# Substitutions in a minibinder directed at a DUF2240 family protein

The target was a DUF2240 family protein from Methanocella.

Target sequence: MSDLELAVARAFQLRGKSRLNRTEFTFALAYELKWFTPEESKDVLDAALKQGLLKEEGGKLAPTFNVKGVVVPADFKPGMAILEKKSLFDRTLDLLASAGIDRATALEMIGKKQKEYGGLVTPEVAALIIAKEKKLNIEPYVDEAYRQVLEKKY

Starting binder sequence: DEEDEEEEEEEEGLPDDERAERLIERMKEAYEKYKKNRDPNSEEYRRIIRRMRRLVKRAIRLMKRGKIKSPKTRLKLRLAAAKIPLAPQ

Backbone model:
Amino acid sequence: MSDLELAVARAFQLRGKSRLNRTEFTFALAYELKWFTPEESKDVLDAALKQGLLKEEGGKLAPTFNVKGVVVPADFKPGMAILEKKSLFDRTLDLLASAGIDRATALEMIGKKQKEYGGLVTPEVAALIIAKEKKLNIEPYVDEAYRQVLEKKY
Amino acid sequence: DEEDEEEEEEEEGLPDDERAERLIERMKEAYEKYKKNRDPNSEEYRRIIRRMRRLVKRAIRLMKRGKIKSPKTRLKLRLAAAKIPLAPQ
């Protein structure tokens, strides 16, 4: 589990609620746990939303994973380094590795896939096409891949 | 397929930007039909899948020509071409 996942889990465990509004979440991090300043806590919230660890519906935040089963060490003290997320590309390489495709082979397959698509696909989308062909679950990655296509300058 | 051939014949002589915009619309239409018929055992589902695959191949050929001038049109084509192979089951 990442340090960001642990921080999110602890905020919900502390309040004993399955839903928190933005103020409750940032207050838990800044004033109850005292891990971050209030402004840093807003950055942590934004990172958790961007990484898909939280979803926001109707003004309430909910975790996308089972927080009740998470064991957070009593001496856990996160720093702002938790905002350094693993790139979508690195996570797609991890996905392919889970199917026994080593990094060097995956990079070669991605390059070939991009060439097949004539420049229509990013490396991340190419990796997800390969993963789908191998019957891997790509659903957790698809929305971020679309956003990344839209955000890149061409 | 006859549908794809007729469409390409109708578009013969058009600028690649216009051909791309029409292709994007056809890809959107095929994707909407896919969302409505998710039964993998139906002949209609198989027909939709084949249509979507052919549309992606046409998009690849058009992009490889290198003559689409509009950056926005290229971006829309890239997004449409990503959605089809990544479509949920």

All structures and binding outcomes described here were computational predictions rather than measurements.

## Helices 3 and 4 and the terminal loop

In round 1, valine in place of binder Leu86 was predicted to impair binding severely. Leu86, on helix 4, had nestled against target Leu128, Ile129 and Ile138, whereas the variant could not be placed reliably. The shorter, β-branched valine probably filled this hydrophobic patch poorly, and the parent sequence was retained.

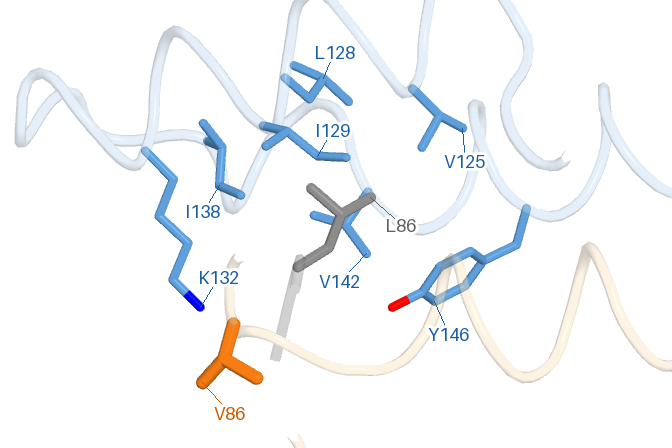
Valine (orange) in place of binder Leu86 (gray), overlaid on the parent pose, with target residues including Leu128, Ile129 and Ile138 in blue. Only one of the repeated predictions is pictured each time, with dashes for its possible hydrogen bonds; some don't hold up in repeat predictions, and the text doesn't count them.

Round 2 combined leucine in place of binder Arg78, tyrosine in place of Leu79 and tyrosine in place of Ile84, and was expected to reduce affinity greatly. Arg78 had hydrogen-bonded to the target's Gly119 backbone and rested against Leu120 and Tyr154. Leu79 had met target Tyr146, while Ile84 only grazed target Lys132. No dependable arrangement emerged to suggest which substitution mattered, and all were discarded.

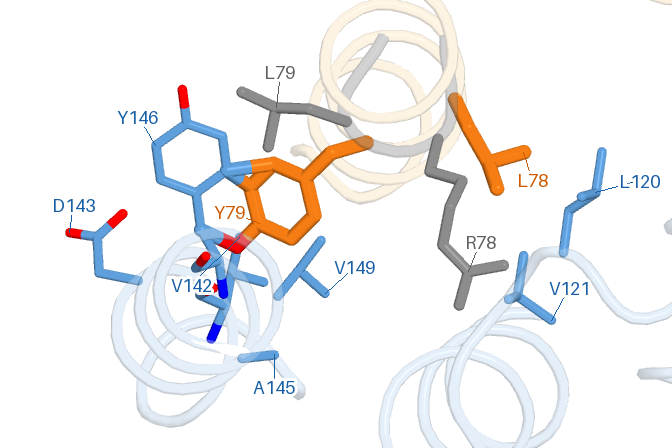
Leucine and tyrosine in place of binder Arg78 and Leu79, near target Leu120 and Tyr146.

With threonine in place of Ile60 in round 3, the binder was predicted to bind far more weakly. This helix 3 isoleucine had lain against target Tyr117 and Leu120, and the variant's placement was uncertain. Losing hydrophobic surface may have been costly in this background, and isoleucine stayed.

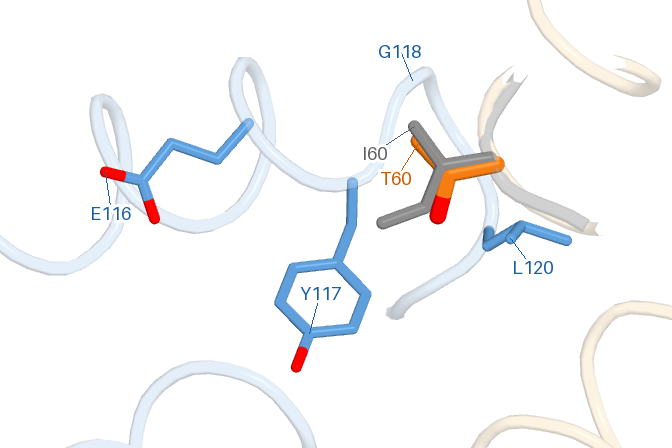
Threonine in place of binder Ile60, overlaid on the parent pose beside target Tyr117 and Leu120.

Round 4 introduced tyrosine in place of binder Met63, tryptophan in place of Leu79 and aspartate in place of Ala87, together predicted to impair binding sharply. The original residues had engaged target Leu120, Tyr146 and, through the binder backbone, Lys132, respectively. Added bulk or charge could have interfered, but the variant, which was dropped, gave no trustworthy complex to examine.

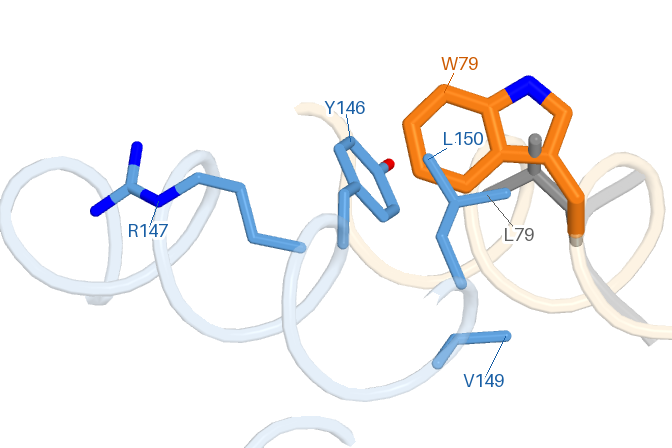
Tryptophan in place of binder Leu79, near target Tyr146 and Leu150.

Alanine in place of binder Pro88, in round 5, was expected to reduce affinity greatly and was rejected. This loop proline had only brushed target Glu139, yet without it the binder had no convincing placement. Contacts did not explain the result, although proline's rigidity may have helped shape the loop.

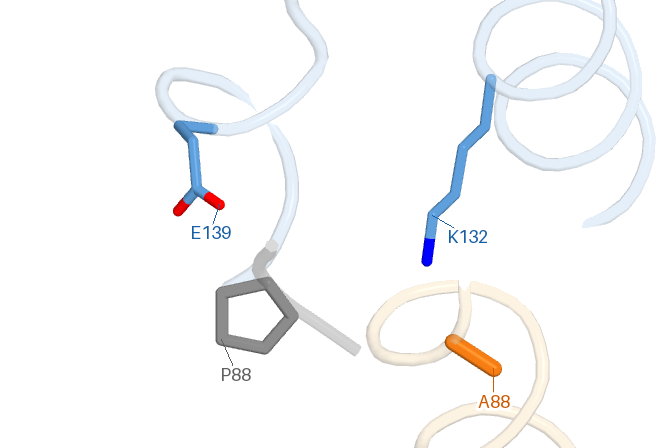
Alanine in place of binder Pro88, overlaid on the parent pose near target Lys132 and Glu139.

## Positions facing the target backbone, and helix 1

In round 6, glutamine in place of binder Leu75 was predicted to improve binding. On helix 4, nonpolar contact with target Val149 and Leu150 gave way to a hydrogen bond with the Leu150 backbone. An amide plausibly suited the end of this target helix, where backbone groups can lack partners. Gln75 entered the parent sequence.

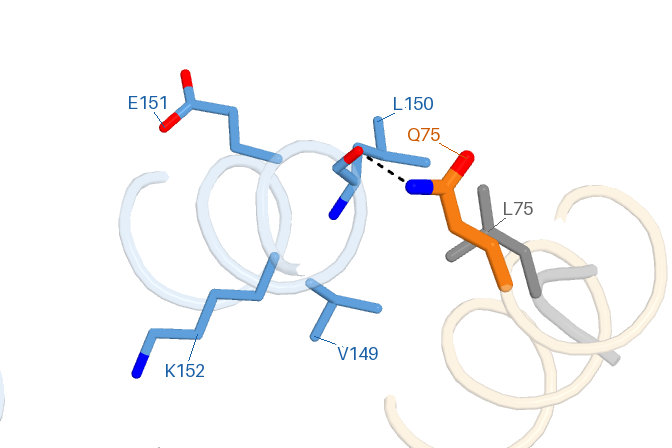
Glutamine in place of binder Leu75, beside target Val149 and Leu150.

The round 7 variant, with tryptophan in place of binder Met63, was predicted to bind much more tightly. Methionine had touched target Leu120; tryptophan covered both Gly119 and Leu120 and hydrogen-bonded to the Gly118 backbone, although binder Ile60 lost contact with target Leu120. Glycines leave a loop's backbone accessible, which may have suited the flat indole ring. This variant became the parent sequence.

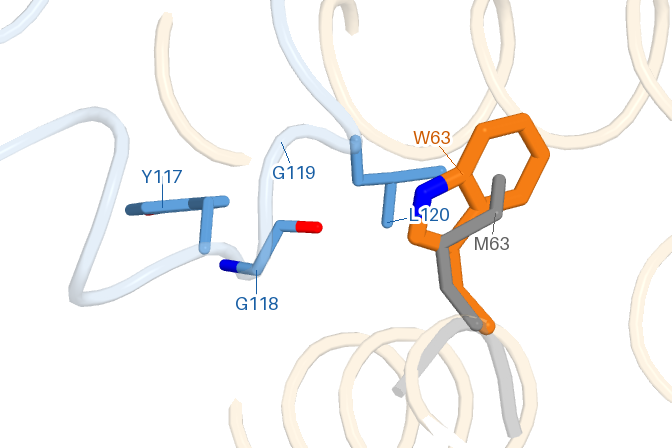
Tryptophan in place of binder Met63, beside target Gly118, Gly119 and Leu120.

Round 8 brought histidine in place of binder Gln75, threonine in place of Leu79 and arginine in place of Gln89, a set predicted to impair binding severely. His75 touched target Lys152 but lacked the hydrogen bond to Leu150. Thr79 kept contact with target Leu150 but lost Tyr146, and binder position 89 still only skimmed target Lys132. Either loss on helix 4 could have contributed, and the set was dropped.

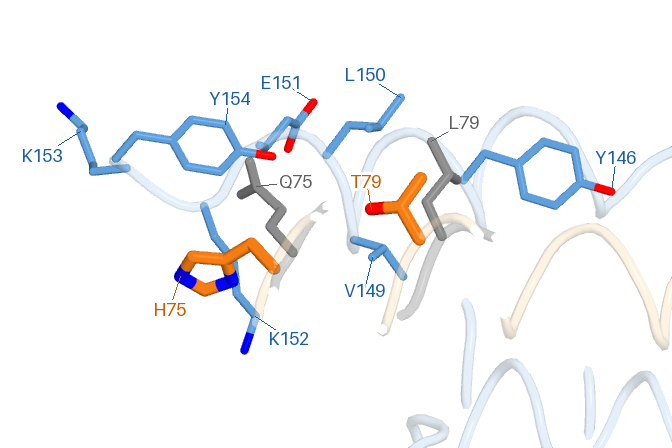
Histidine and threonine in place of binder Gln75 and Leu79, near target Tyr146, Leu150 and Lys152.

Alanine in place of binder Glu9, in round 9, left predicted affinity essentially unchanged. Neither residue at this helix 1 position made lasting contact with the target, and the parent sequence stood.

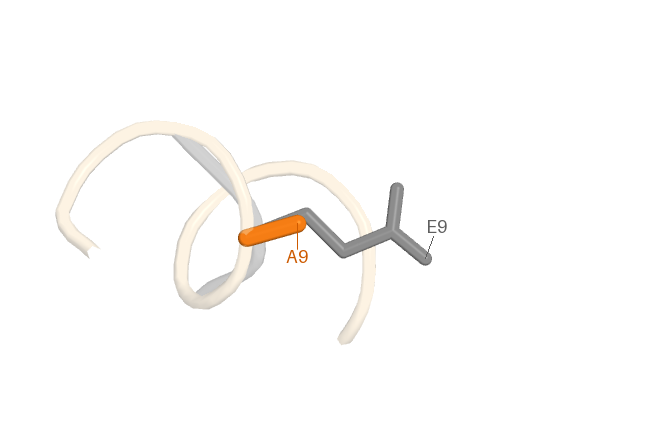
Alanine in place of binder Glu9, with no target residue close enough to draw.

## The surface around target Tyr117 and Leu120

In round 10, threonine in place of binder Ile60, methionine in place of Trp63 and leucine in place of Pro85 were together expected to enhance affinity, and all were carried forward. Thr60 stayed against target Tyr117, while Met63 covered target Gly119 and Leu120 without tryptophan's hydrogen bond. Leu85 preserved proline's contacts with target Ile129 and Lys132 and also reached Tyr117.

Elsewhere, binder Ala59 met target Leu120, binder Leu86 met target Val125, and binder Lys64 bonded to the target's Glu116 backbone. Binder Gln75 lost its packing against target Leu150, and binder Arg78 a bond to the target's Leu120 backbone. Since threonine and methionine had each fared worse than the residue they now replaced, Leu85 was a plausible contributor, but no variant isolated it.

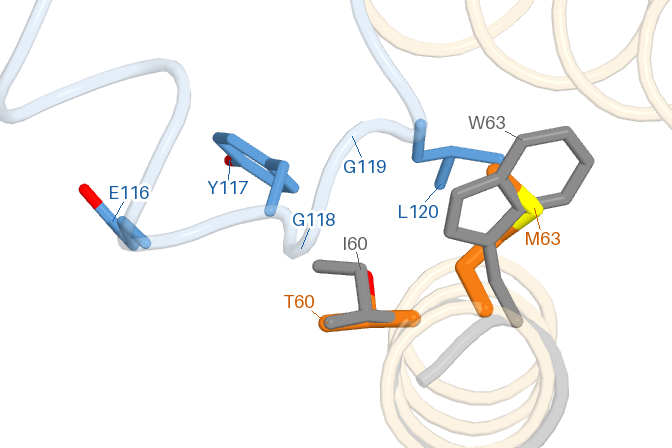
Methionine and threonine in place of binder Trp63 and Ile60, near target Tyr117, Gly119 and Leu120.

Round 11 put lysine in place of binder Ala59, glycine in place of Lys64 and valine in place of Ala81; the variant was predicted to bind far more weakly. Lys59 gained a hydrogen bond to the target's Tyr117 backbone, but Gly64 gave up target Glu116 and Gly118. Val81 lost target Leu120 and scarcely reached Val121, while binder Met63 parted from target Gly119. These losses, perhaps compounded by glycine destabilizing helix 3, apparently outweighed the new bond. Nothing was retained.

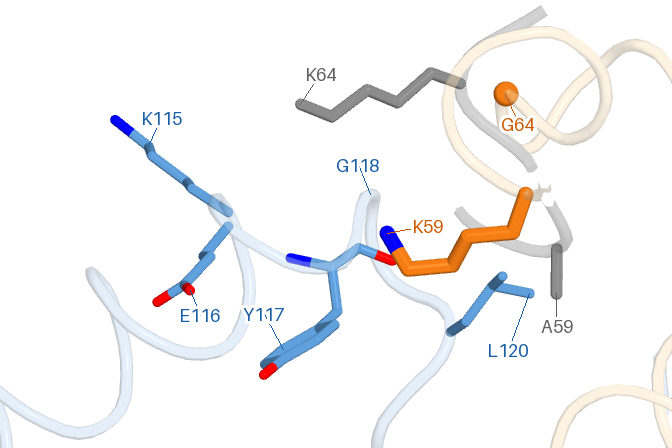
Lysine and glycine in place of binder Ala59 and Lys64, near target Glu116, Tyr117 and Gly118.

Tyrosine in place of both binder Ala59 and Leu79, with asparagine in place of Gln89, was expected to reduce affinity sharply in round 12. Tyr59 added a bond to the target's Leu120 backbone, Tyr79 kept target Tyr146 and Leu150, and Asn89 made no persistent contact. Binder Thr60 shifted from target Tyr117 to Leu120, and binder Leu86 gained target Tyr146. However, binder Met63 lost target Gly119, and binder Lys64 its bond to target Glu116. The larger rings may have displaced helix 3, and the variant was discarded.

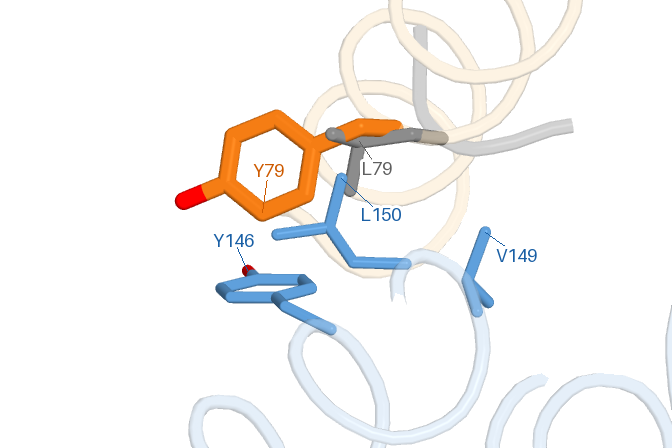
Tyrosine in place of binder Leu79, beside target Tyr146, Val149 and Leu150.

In round 13, serine in place of binder Thr60 was predicted to leave binding about the same. Serine maintained contact with target Tyr117 and added a hydrogen bond to its backbone. Because such bonds replace others made with water, they need not bring a net gain. Threonine remained.

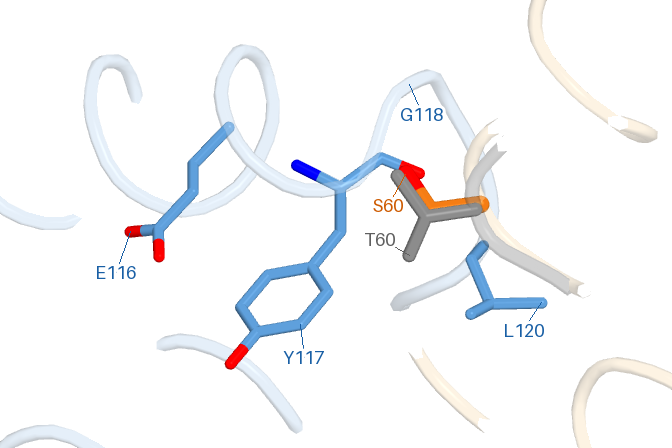
Serine in place of binder Thr60, beside target Tyr117 and Gly118.

## Either side of the target's Gly118–Val121 loop

With alanine in place of Arg78 in round 14, the binder was predicted to bind about as tightly as before. The hydrogen bond to target Gly119 disappeared, but contact with Leu120 and Tyr154 persisted. Binder Arg74 and Gln75 now leaned on target Tyr154, and Gln75 also on target Leu150, possibly compensating. The substitution was not adopted.

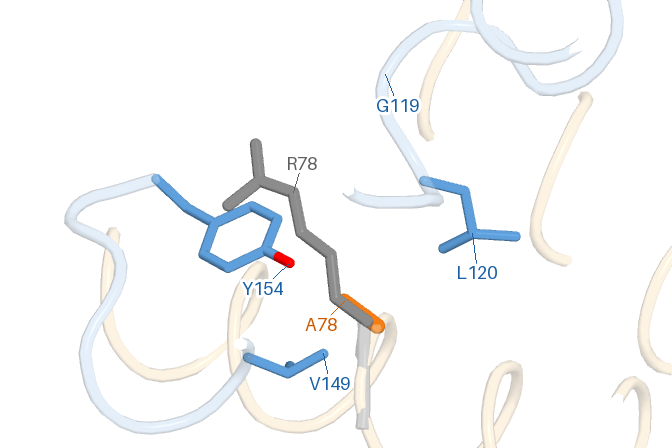
Alanine in place of binder Arg78, near target Gly119, Leu120 and Tyr154.

Round 15 joined tyrosine in place of binder Ala59 with valine in place of both Met63 and Lys83, and was predicted to impair binding severely. Tyr59 and Val83 still met target Leu120 and Tyr146, respectively, and binder Gln75 regained packing against target Leu150. Val63, however, fell short of target Gly119, and binder Lys64 lost its bond to target Glu116. The resemblance to rounds 11 and 12 suggested crowding at position 59, although that position was never changed alone. The parent sequence was kept.

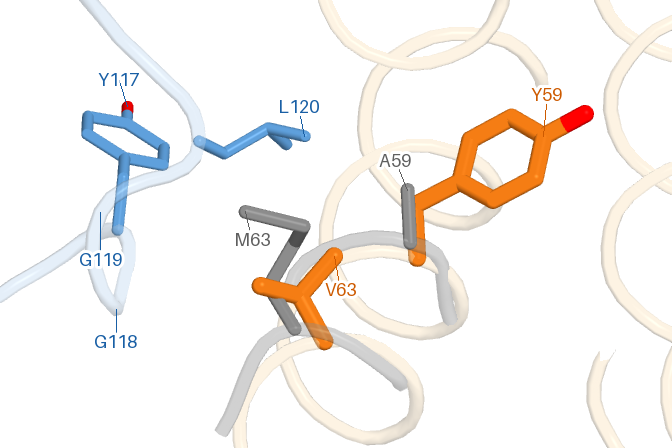
Valine and tyrosine in place of binder Met63 and Ala59, near target Gly119 and Leu120.

Leucine in place of binder Arg78, in round 16, was expected to have little effect on affinity, and arginine was retained. Leucine lay against target Leu120 and Tyr154 without bonding to Gly119, while binder Gln75 again settled onto target Leu150. Arginine's hydrogen bond thus appeared dispensable in this background.

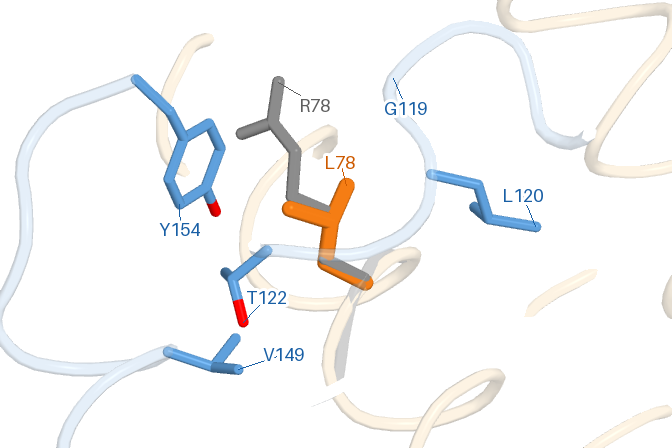
Leucine in place of binder Arg78, near target Gly119, Leu120 and Tyr154.

## What the target favored

The best design overall came from round 10. It differed from the start by Thr60, Gln75 and Leu85, had a confidently modelled interface, and was predicted to bind far more tightly.

Final binder sequence: DEEDEEEEEEEEGLPDDERAERLIERMKEAYEKYKKNRDPNSEEYRRIIRRMRRLVKRATRLMKRGKIKSPKTRQKLRLAAAKILLAPQ

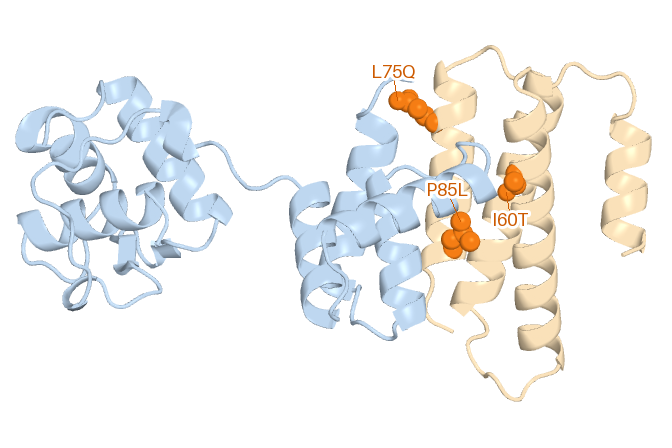
The final complex, with the target pale blue, the binder pale orange and side chains differing from the start as orange spheres.

The predictions favored a largely hydrophobic face on binder helix 4, with leucine rather than valine at position 86 against target Val125, Leu128, Ile129, Ile138 and Val142. In the best design, binder Leu85 bridged target Tyr117 and Ile129, binder Leu79, Ala82 and Lys83 met target Tyr146, and the binder backbone at positions 85 and 87 bonded to target Lys132. At binder position 75, glutamine bonding to the target backbone was preferred to leucine.

On binder helix 3, the favored arrangement had a small Ala59, methionine or tryptophan at position 63 covering target Gly119 and Leu120, and binder Lys64 reaching the target's Glu116 backbone. Tryptophan was strongly preferred in the only direct comparison. Binder position 60 accepted threonine or serine in the later background, although threonine was strongly disfavored in the original one, and position 78 tolerated alanine or leucine.

The predictions argued against shortening binder Leu86 or exchanging Pro88 for alanine. Less certainly, because the evidence came from combined substitutions, they also argued against enlarging Ala59, placing glycine at position 64, or replacing Leu79 with threonine or an aromatic residue.